# A nanobody against a DUF6916 domain from Rhodothermales

The binder covered a surface of strands and neighboring loops on a DUF6916 domain-containing protein from Rhodothermales, where hydrophobic side chains lay among polar and charged ones. All structures and binding effects described here, however plausible, were computed and not measured.

Target sequence: MSTLSKREHFEGKEGMTLKVHLDEQTTAELTQIDYNDKSNEQVDGFSAVFEGPVDQAFDQDLHRVEHPDAGPGELFLVPVVGGDPQKRHYELTVANLKDKPPGGDTKGE

Starting nanobody (VHH, 115 residues): QVQLQESGGGLVQAGGSLRLSCAASGSISLILYSTWYRQAPGKQREWVATMTIFGDTYYASSVEGRFTLSRDNAKNTVYLQMNSLKPEDTAVYYCNLLADYLMYWGQGTQVTVSS

Predicted starting complex, target first:
Amino acid sequence: MSTLSKREHFEGKEGMTLKVHLDEQTTAELTQIDYNDKSNEQVDGFSAVFEGPVDQAFDQDLHRVEHPDAGPGELFLVPVVGGDPQKRHYELTVANLKDKPPGGDTKGE
Amino acid sequence: QVQLQESGGGLVQAGGSLRLSCAASGSISLILYSTWYRQAPGKQREWVATMTIFGDTYYASSVEGRFTLSRDNAKNTVYLQMNSLKPEDTAVYYCNLLADYLMYWGQGTQVTVSS
Repeated sequence: MSTLSKREHFEGKEGMTLKVHLDEQTTAELTQIDYNDKSNEQVDGFSAVFEGPVDQAFDQDLHRVEHPDAGPGELFLVPVVGGDPQKRHYELTVANLKDKPPGGDTKGE
Repeated sequence: QVQLQESGGGLVQAGGSLRLSCAASGSISLILYSTWYRQAPGKQREWVATMTIFGDTYYASSVEGRFTLSRDNAKNTVYLQMNSLKPEDTAVYYCNLLADYLMYWGQGTQVTVSS
């Protein structure tokens, strides 16, 4: 099961719901409420914010999720402070280094 | 290959301050998250604070306003400044990095706050 890291699964997807597995039989539903492009000259990246129920809170970790378009995968979700006391908020950050400049080295080992 | 070295723990009186350091060595290209956890005897590990690669910071409600994350990218080091310490903050503090999509853990550093 791989980490869901494609921009296309989160960009413009406010209102989308994810299922997060709390255990084998229990899931929590998170709703995407924000997306921010974070890219710069060195990093291709973004963040997204999700809200979920206060009675199914979970800690920061790599969580198994079901994405409505991408299917099953994993997301690293971080609890954050939100404005609504009746909701829990979670942040997702994804970043990848941009391609190296031309110069012949094809293995950044 | 990657090694995390925590330092800065110790014994302090309530109301005092400590600064924890987490220095990363080895070959690391991309640190997505830098996180501190803590664990008191007989309790489950508790999330304390997280900094993202973009510099955004998040804190557990029990420490917000008292603890501050910062970093020195030239040294690959993350700091946790802990002010107004309480006996309830007594725990082993662990540094965790999500780097190059792998999780690395430090060995932990003891913080003891006496009343």

Numbering runs sequentially along each chain, without an antibody numbering scheme. Each step introduced mutations into the running best, the best binder up to that point, and was compared with it.

## Step 1. D56R

In CDR2, binder D56 formed a salt bridge with target K38 but lay near the like-charged target E91. The complex with the D56R variant was predicted to be tighter than the starting one, and the variant became the running best.

R56 only grazed E91, so relief of repulsion seemed a likelier reason than a new attraction. Binder Y58 gained a hydrogen bond to E91, binder Y33 traded its bond to E91 for one to target T93, and binder L32 loosened against target A95.

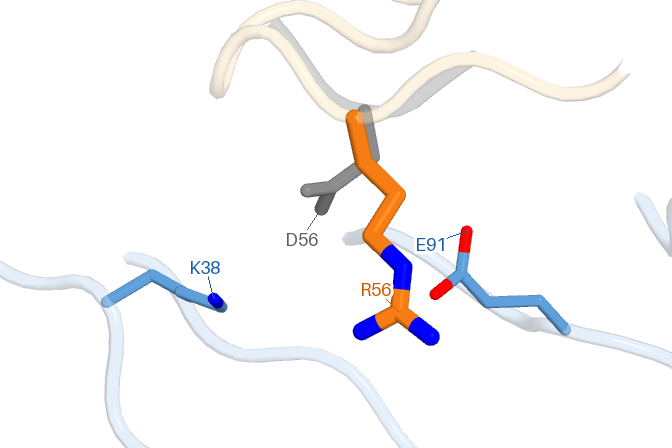
D56R beside target K38 and E91, with the old side chain gray, the new one orange and target residues blue. Dashes in these pictures mark polar contacts in a single prediction; the description keeps to bonds found in a majority of the models.

## Step 2. L98I

Binder L98, in CDR3, rested against target F76. With L98I, the modelled association was disfavored relative to the running best. No reliable pose emerged. Isoleucine branches closer to the backbone than leucine, which may have spoiled the fit against the ring.

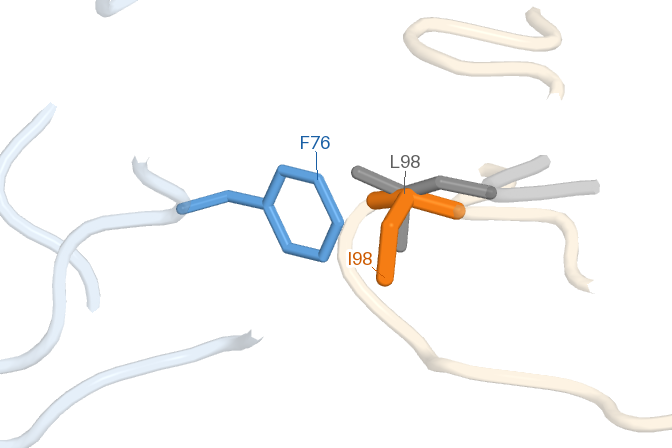
L98I beside target F76.

## Step 3. Y33R+Y59F

Binder Y33, in CDR1, lay against target F76, V78 and T93 and hydrogen-bonded to T93, including its backbone; binder Y59, in CDR2, had no steady target contact. In the model, Y33R+Y59F appeared to leave the binder far worse at binding. The pose was uncertain. Placing a charge on a largely hydrophobic patch was a plausible cause, although Y59F could have contributed.

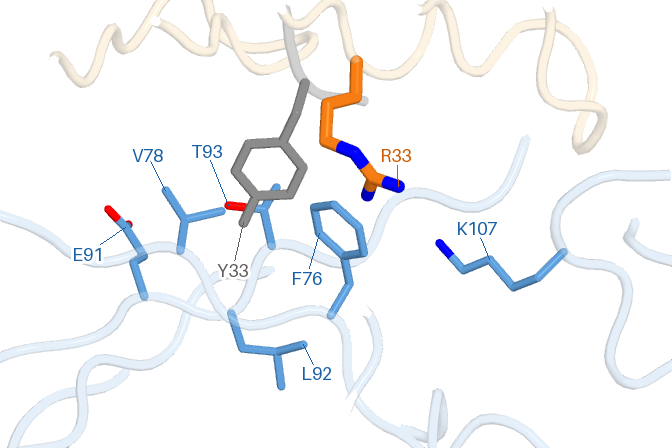
Y33R near target F76, V78, E91 and T93.

## Step 4. I53V

Binder I53, in CDR2, packed against target A95. The model suggested that I53V left affinity about where it was, and the mutation was not kept. The shorter valine merely brushed target T93 and A95, implying that the original contact contributed little.

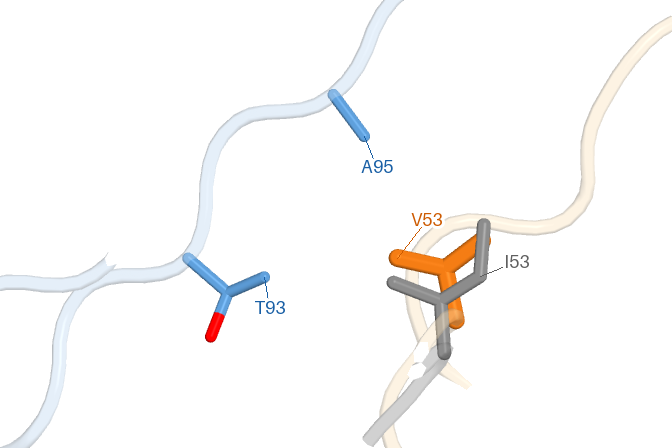
I53V beside target T93 and A95.

## Step 5. L32N+T50S

Binder L32, in CDR1, lightly touched target T93 and A95, while binder T50, in CDR2, hydrogen-bonded to target Q60. The L32N+T50S variant was predicted to bind less tightly than the running best and could not be placed with confidence. Serine retained a hydroxyl, but both mutations removed nonpolar surface, and either might have mattered.

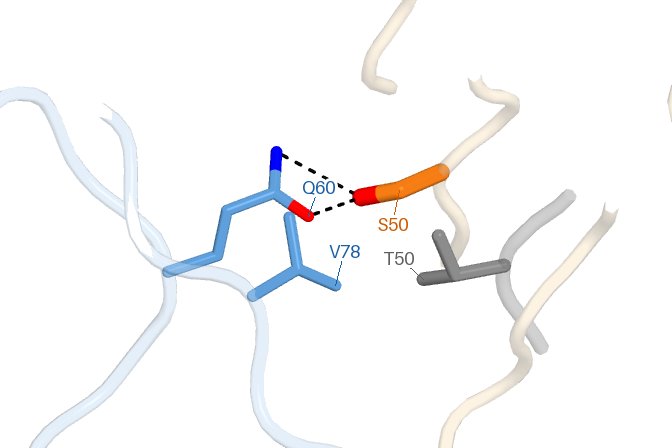
T50S near target Q60 and V78.

## Step 6. F54I+L98K

Binder F54, in CDR2, nestled against target K38, V43, G45 and T93, and binder L98 against target F76. For F54I+L98K, the computed association was strongly disfavored. No dependable pose was found. Losing a broad ring at one site and bringing charge to a hydrophobic contact at the other could each have been costly.

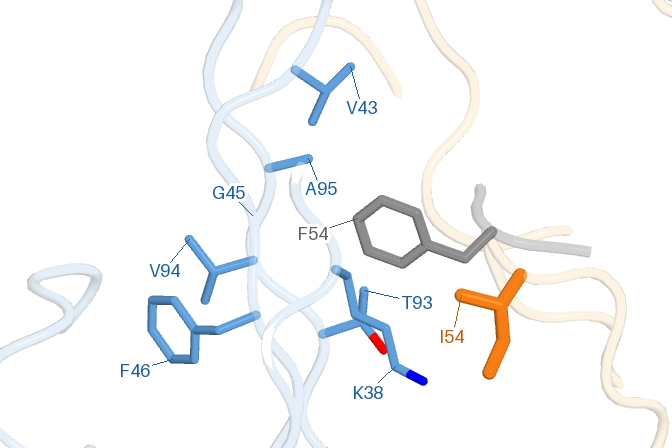
F54I among target K38, V43, G45 and T93.

## Step 7. T35E+R56K

Binder T35, in CDR1, hydrogen-bonded to target Q60, and binder R56 just reached target E91. In the model, T35E+R56K appeared to make the binder worse at binding. Its placement was unresolved. Lysine preserved the positive charge, whereas glutamate may have been too long for threonine's bond, but their effects were not separated.

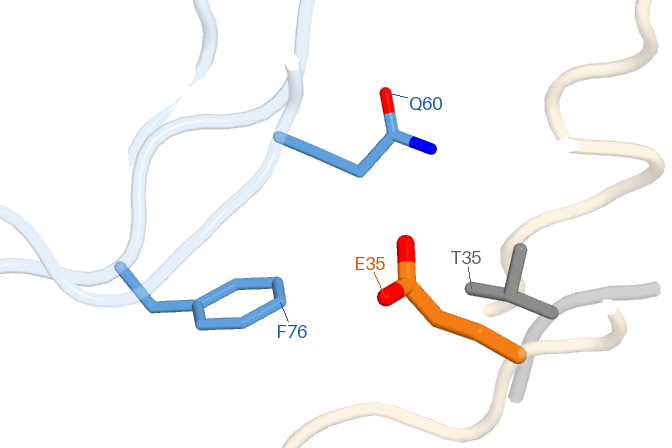
T35E near target Q60 and F76.

## Step 8. L32M+Y33F

Binder L32 skimmed target T93 and A95; binder Y33 packed on target F76, V78 and T93 and hydrogen-bonded to T93. The model suggested that L32M+Y33F lowered affinity, and it gave no trustworthy pose. Phenylalanine kept the ring without the hydroxyl, hinting that polar bonding mattered here, though methionine might have shared the blame.

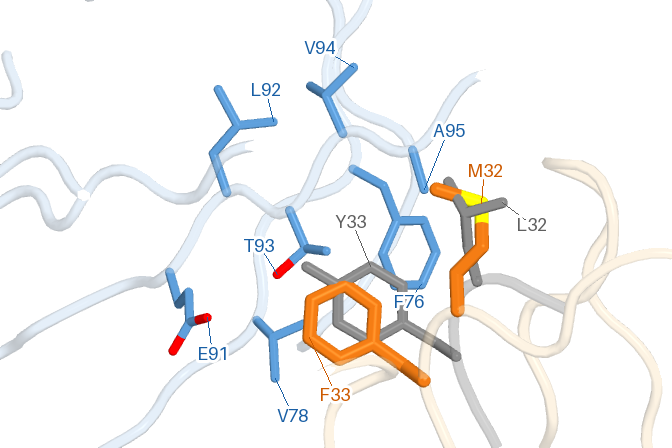
Y33F and L32M near target F76, V78, T93 and A95.

## Step 9. Y33S+F54Y

The rings of binder Y33 and F54 both met target T93, with Y33 also covering target F76 and V78, and F54 target K38, V43 and G45. The Y33S+F54Y complex was predicted to be much weaker than that of the running best. Its geometry remained uncertain. Serine probably left a gap, and the added hydroxyl at 54 may have lacked room.

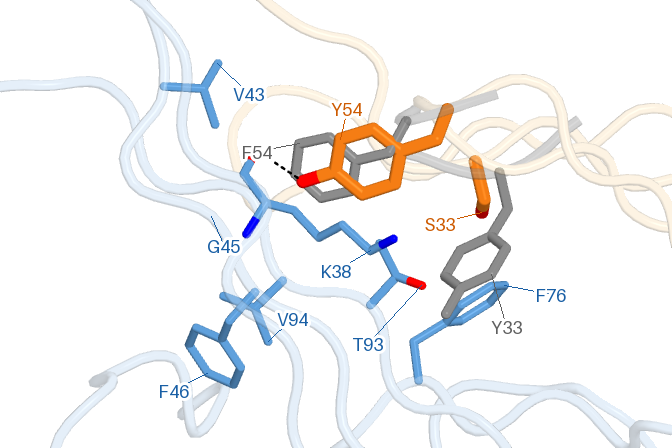
F54Y and Y33S near target K38, V43, F76 and T93.

## Step 10. R56K+L98V

Binder R56 had slight contact with target E91, and binder L98 leaned on target F76. With R56K+L98V, the predicted association was less favorable than for the running best. No firm pose resulted. Valine may have fallen short of F76, but lysine's contribution again could not be separated.

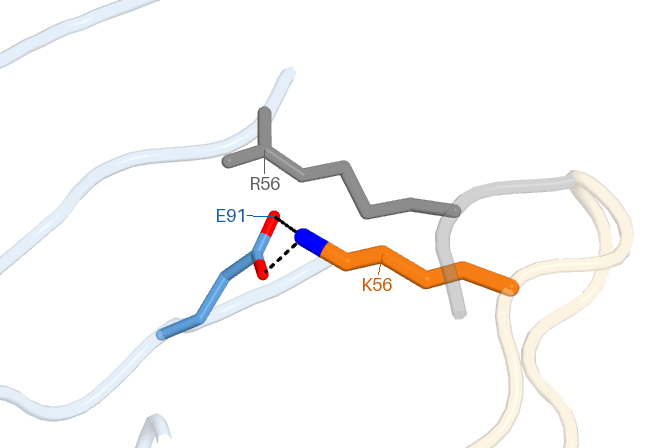
R56K beside target E91.

## Step 11. L30T

Binder L30, in CDR1, lay across target A95, N96 and L97. In the model, L30T appeared to leave the binder much poorer at binding. Although the pose was unreliable, this lone mutation suggested that a short, polar side chain could not replace leucine's hydrophobic cover.

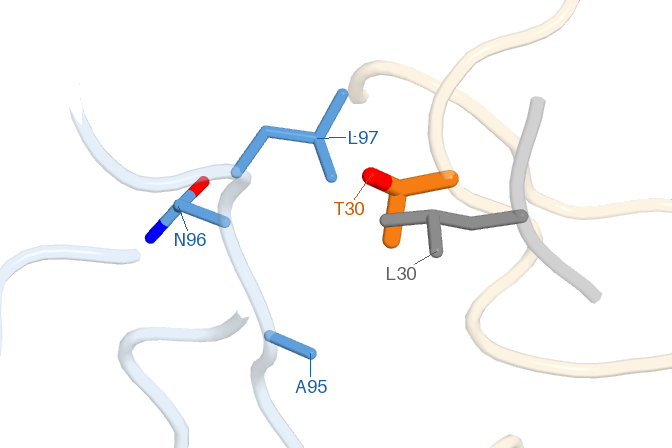
L30T beside target A95, N96 and L97.

## Step 12. L98N

Binder L98 made a nonpolar contact with target F76. The model suggested that L98N left affinity far lower than before, with no convincing pose. Asparagine resembles leucine in shape, so the likely penalty lay in stripping water from its amide beside an aromatic ring.

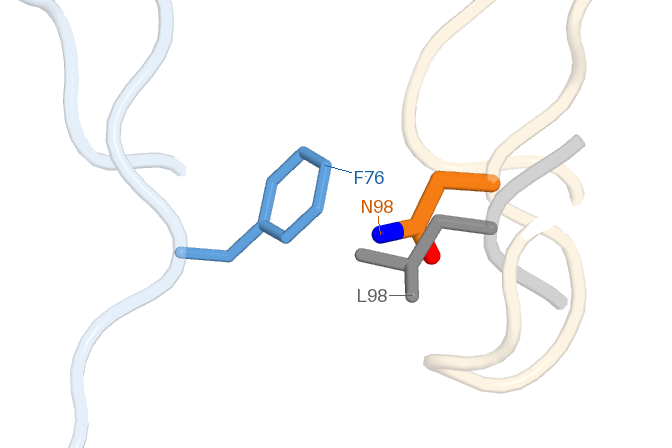
L98N beside target F76.

## Step 13. Y58V+L98F

Binder Y58, in CDR2, packed on target V80 and hydrogen-bonded to target E91, while binder L98 met target F76. The Y58V+L98F variant was predicted to bind far more tightly and became the running best.

V58 still met V80, and F98 reached target L62 as well as F76. Binder R56 now lay on V80 and formed a salt bridge with E91, and binder Y33 gained a hydrogen bond to the F76 backbone. The ring at 98 plausibly filled more of a hydrophobic patch while valine made room for arginine, but neither mutation was tested alone.

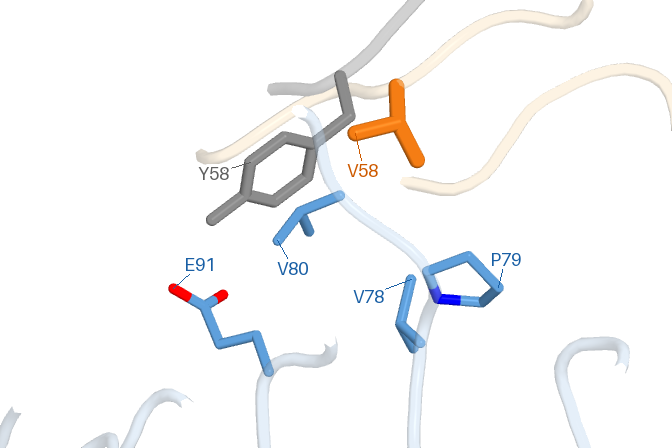
Y58V near target V78, P79, V80 and E91.

## Step 14. R56S+Y101F

Binder R56 engaged target V80 and E91; binder Y101, in CDR3, packed on target T3 and hydrogen-bonded to the backbone of target A95. For R56S+Y101F, the modelled association was heavily disfavored.

S56 scarcely reached E91, F101 only brushed target S5, and binder Y33 lost its bond to the target F76 backbone. The missing salt bridge and tyrosine hydroxyl could both have contributed.

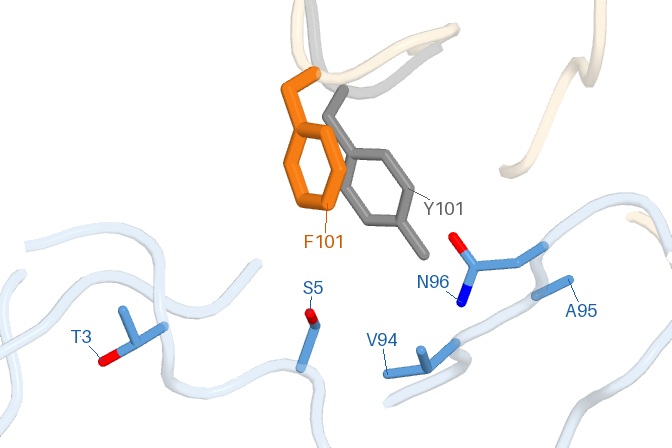
Y101F near target T3, S5 and A95.

## Step 15. T52F+F54H

Binder T52, in CDR2, lightly contacted target E91 and T93, and binder F54 sat against target K38, V43, G45 and T93. In the model, T52F+F54H appeared to make the binder far worse at binding. The pose was doubtful. A ring at 52 may have crowded the interface, and histidine offered a smaller, more polar face at 54.

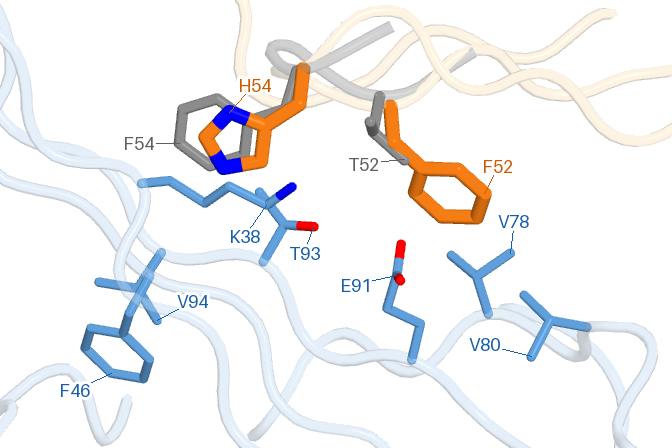
F54H and T52F, laid onto the earlier design's pose, near target K38, F46, E91 and T93.

## Step 16. R56L+F98L

Binder R56 lay on target V80 and paired with target E91, while binder F98 spanned target L62 and F76. The model suggested that R56L+F98L reduced affinity sharply.

L56 hardly touched V80 or E91, and L98 retained F76 but not L62. Contacts acquired in step 13 thus disappeared at both positions, probably explaining the decline without showing which mattered more.

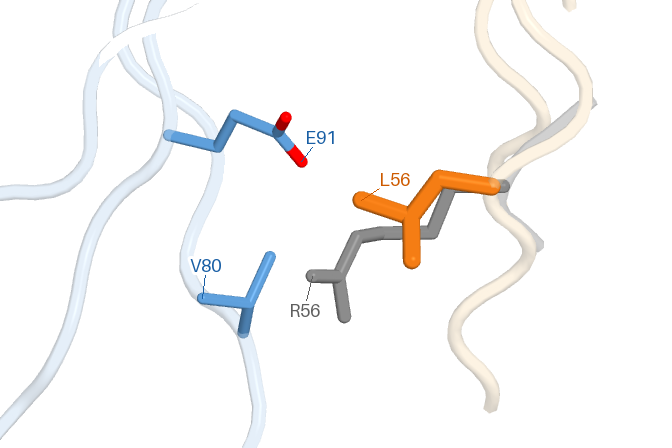
R56L beside target V80 and E91.

## Step 17. T52S+I53V

Binder T52 grazed target E91 and T93, and binder I53 rested on target A95. The T52S+I53V complex was predicted to be tighter, and this variant became the running best.

S52 still only grazed E91 and T93, and V53 brushed T93 and A95. Binder Y33 regained a hydrogen bond to E91 but lost those to the target backbone at F76 and T93, and binder L30 left target L97. These contacts did not explain the gain. I53V had been neutral in an earlier background, which pointed tentatively to T52S or the combination.

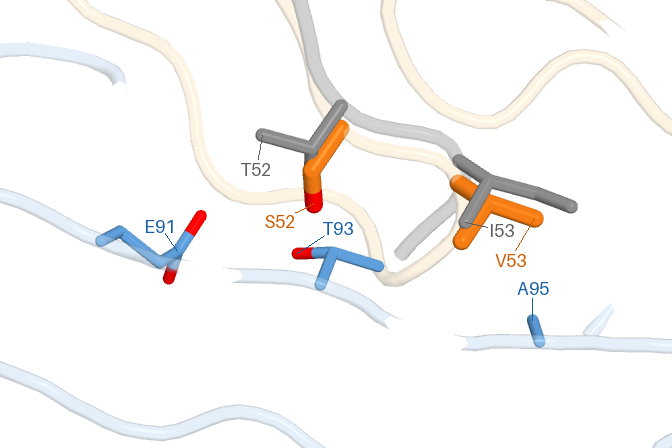
I53V and T52S near target E91, T93 and A95.

## Step 18. G55K+F98T

Binder G55, in CDR2, had no lasting target contact, whereas binder F98 covered target L62 and F76. With G55K+F98T, the computed association was much less favorable than for the running best.

K55 found no steady partner, T98 kept F76 but lost L62, and binder T50 parted from target Q60 and V78. Reduced hydrophobic cover was a likely cause, though replacing glycine might also have strained the loop.

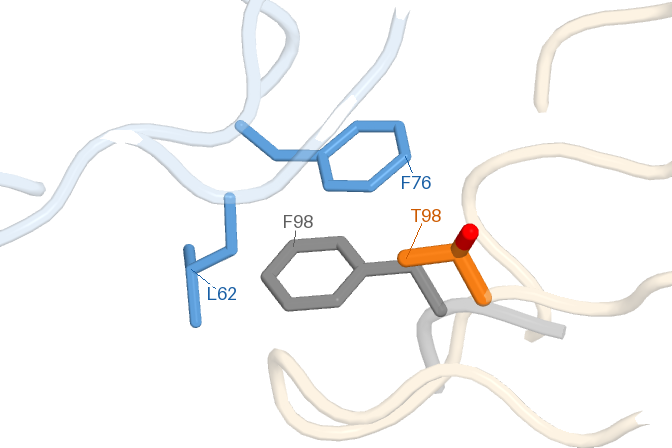
F98T beside target L62 and F76.

## Step 19. F54L

Binder F54 packed against target K38, V43, G45, T93 and A95. In the model, F54L appeared to leave the binder far less able to bind.

L54 kept K38 and T93 and reached target F46, but lost V43, G45 and A95. New packing of binder L30 on target L97 and binder R56 on target E91 did not compensate. Hydrophobicity alone seemed insufficient without phenylalanine's flat face.

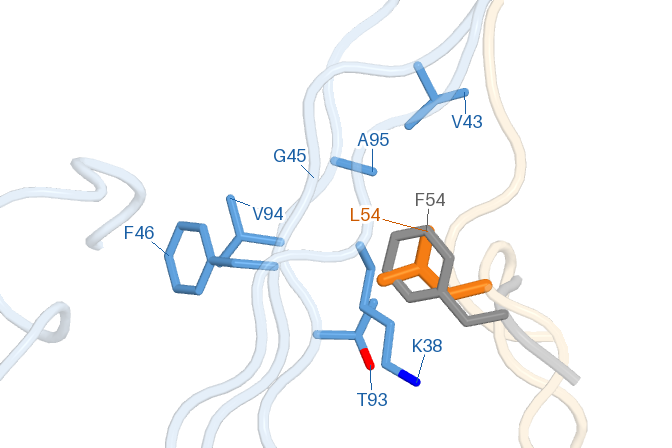
F54L among target K38, V43, G45, F46, T93 and A95.

## The final design and what the target favored

The best design came from step 17 and carried T52S+I53V+D56R+Y58V+L98F. It was predicted to bind far better than the starting nanobody, with a confidently modelled interface.

Final sequence: QVQLQESGGGLVQAGGSLRLSCAASGSISLILYSTWYRQAPGKQREWVATMSVFGRTVYASSVEGRFTLSRDNAKNTVYLQMNSLKPEDTAVYYCNLFADYLMYWGQGTQVTVSS

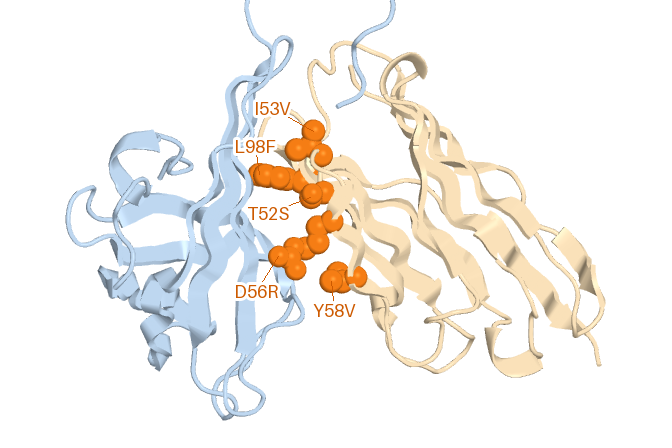
The final complex, with the target pale blue, the binder pale orange and side chains differing from the start as orange spheres.

The predictions favored hydrophobic cover at several binder positions: leucine at 30 against target A95 and N96, phenylalanine at 54 over target V43, G45 and T93, and phenylalanine at 98 across target L62 and F76, alongside valine at 58 on target V80. Binder Y33 supplied both a ring for target F76 and V78 and hydrogen bonds to target E91 and T93, although it was never mutated alone.

Among polar contacts, the predictions favored arginine over aspartate at binder position 56, near target E91. They also supported, less directly, keeping binder T35 and T50 for target Q60 and binder Y101 for the target A95 backbone. Small residues suited binder positions 52 and 53.

The clearest changes to avoid, by these predictions, were a short polar residue at binder position 30, loss of the ring at 54, and polar or β-branched residues at 98.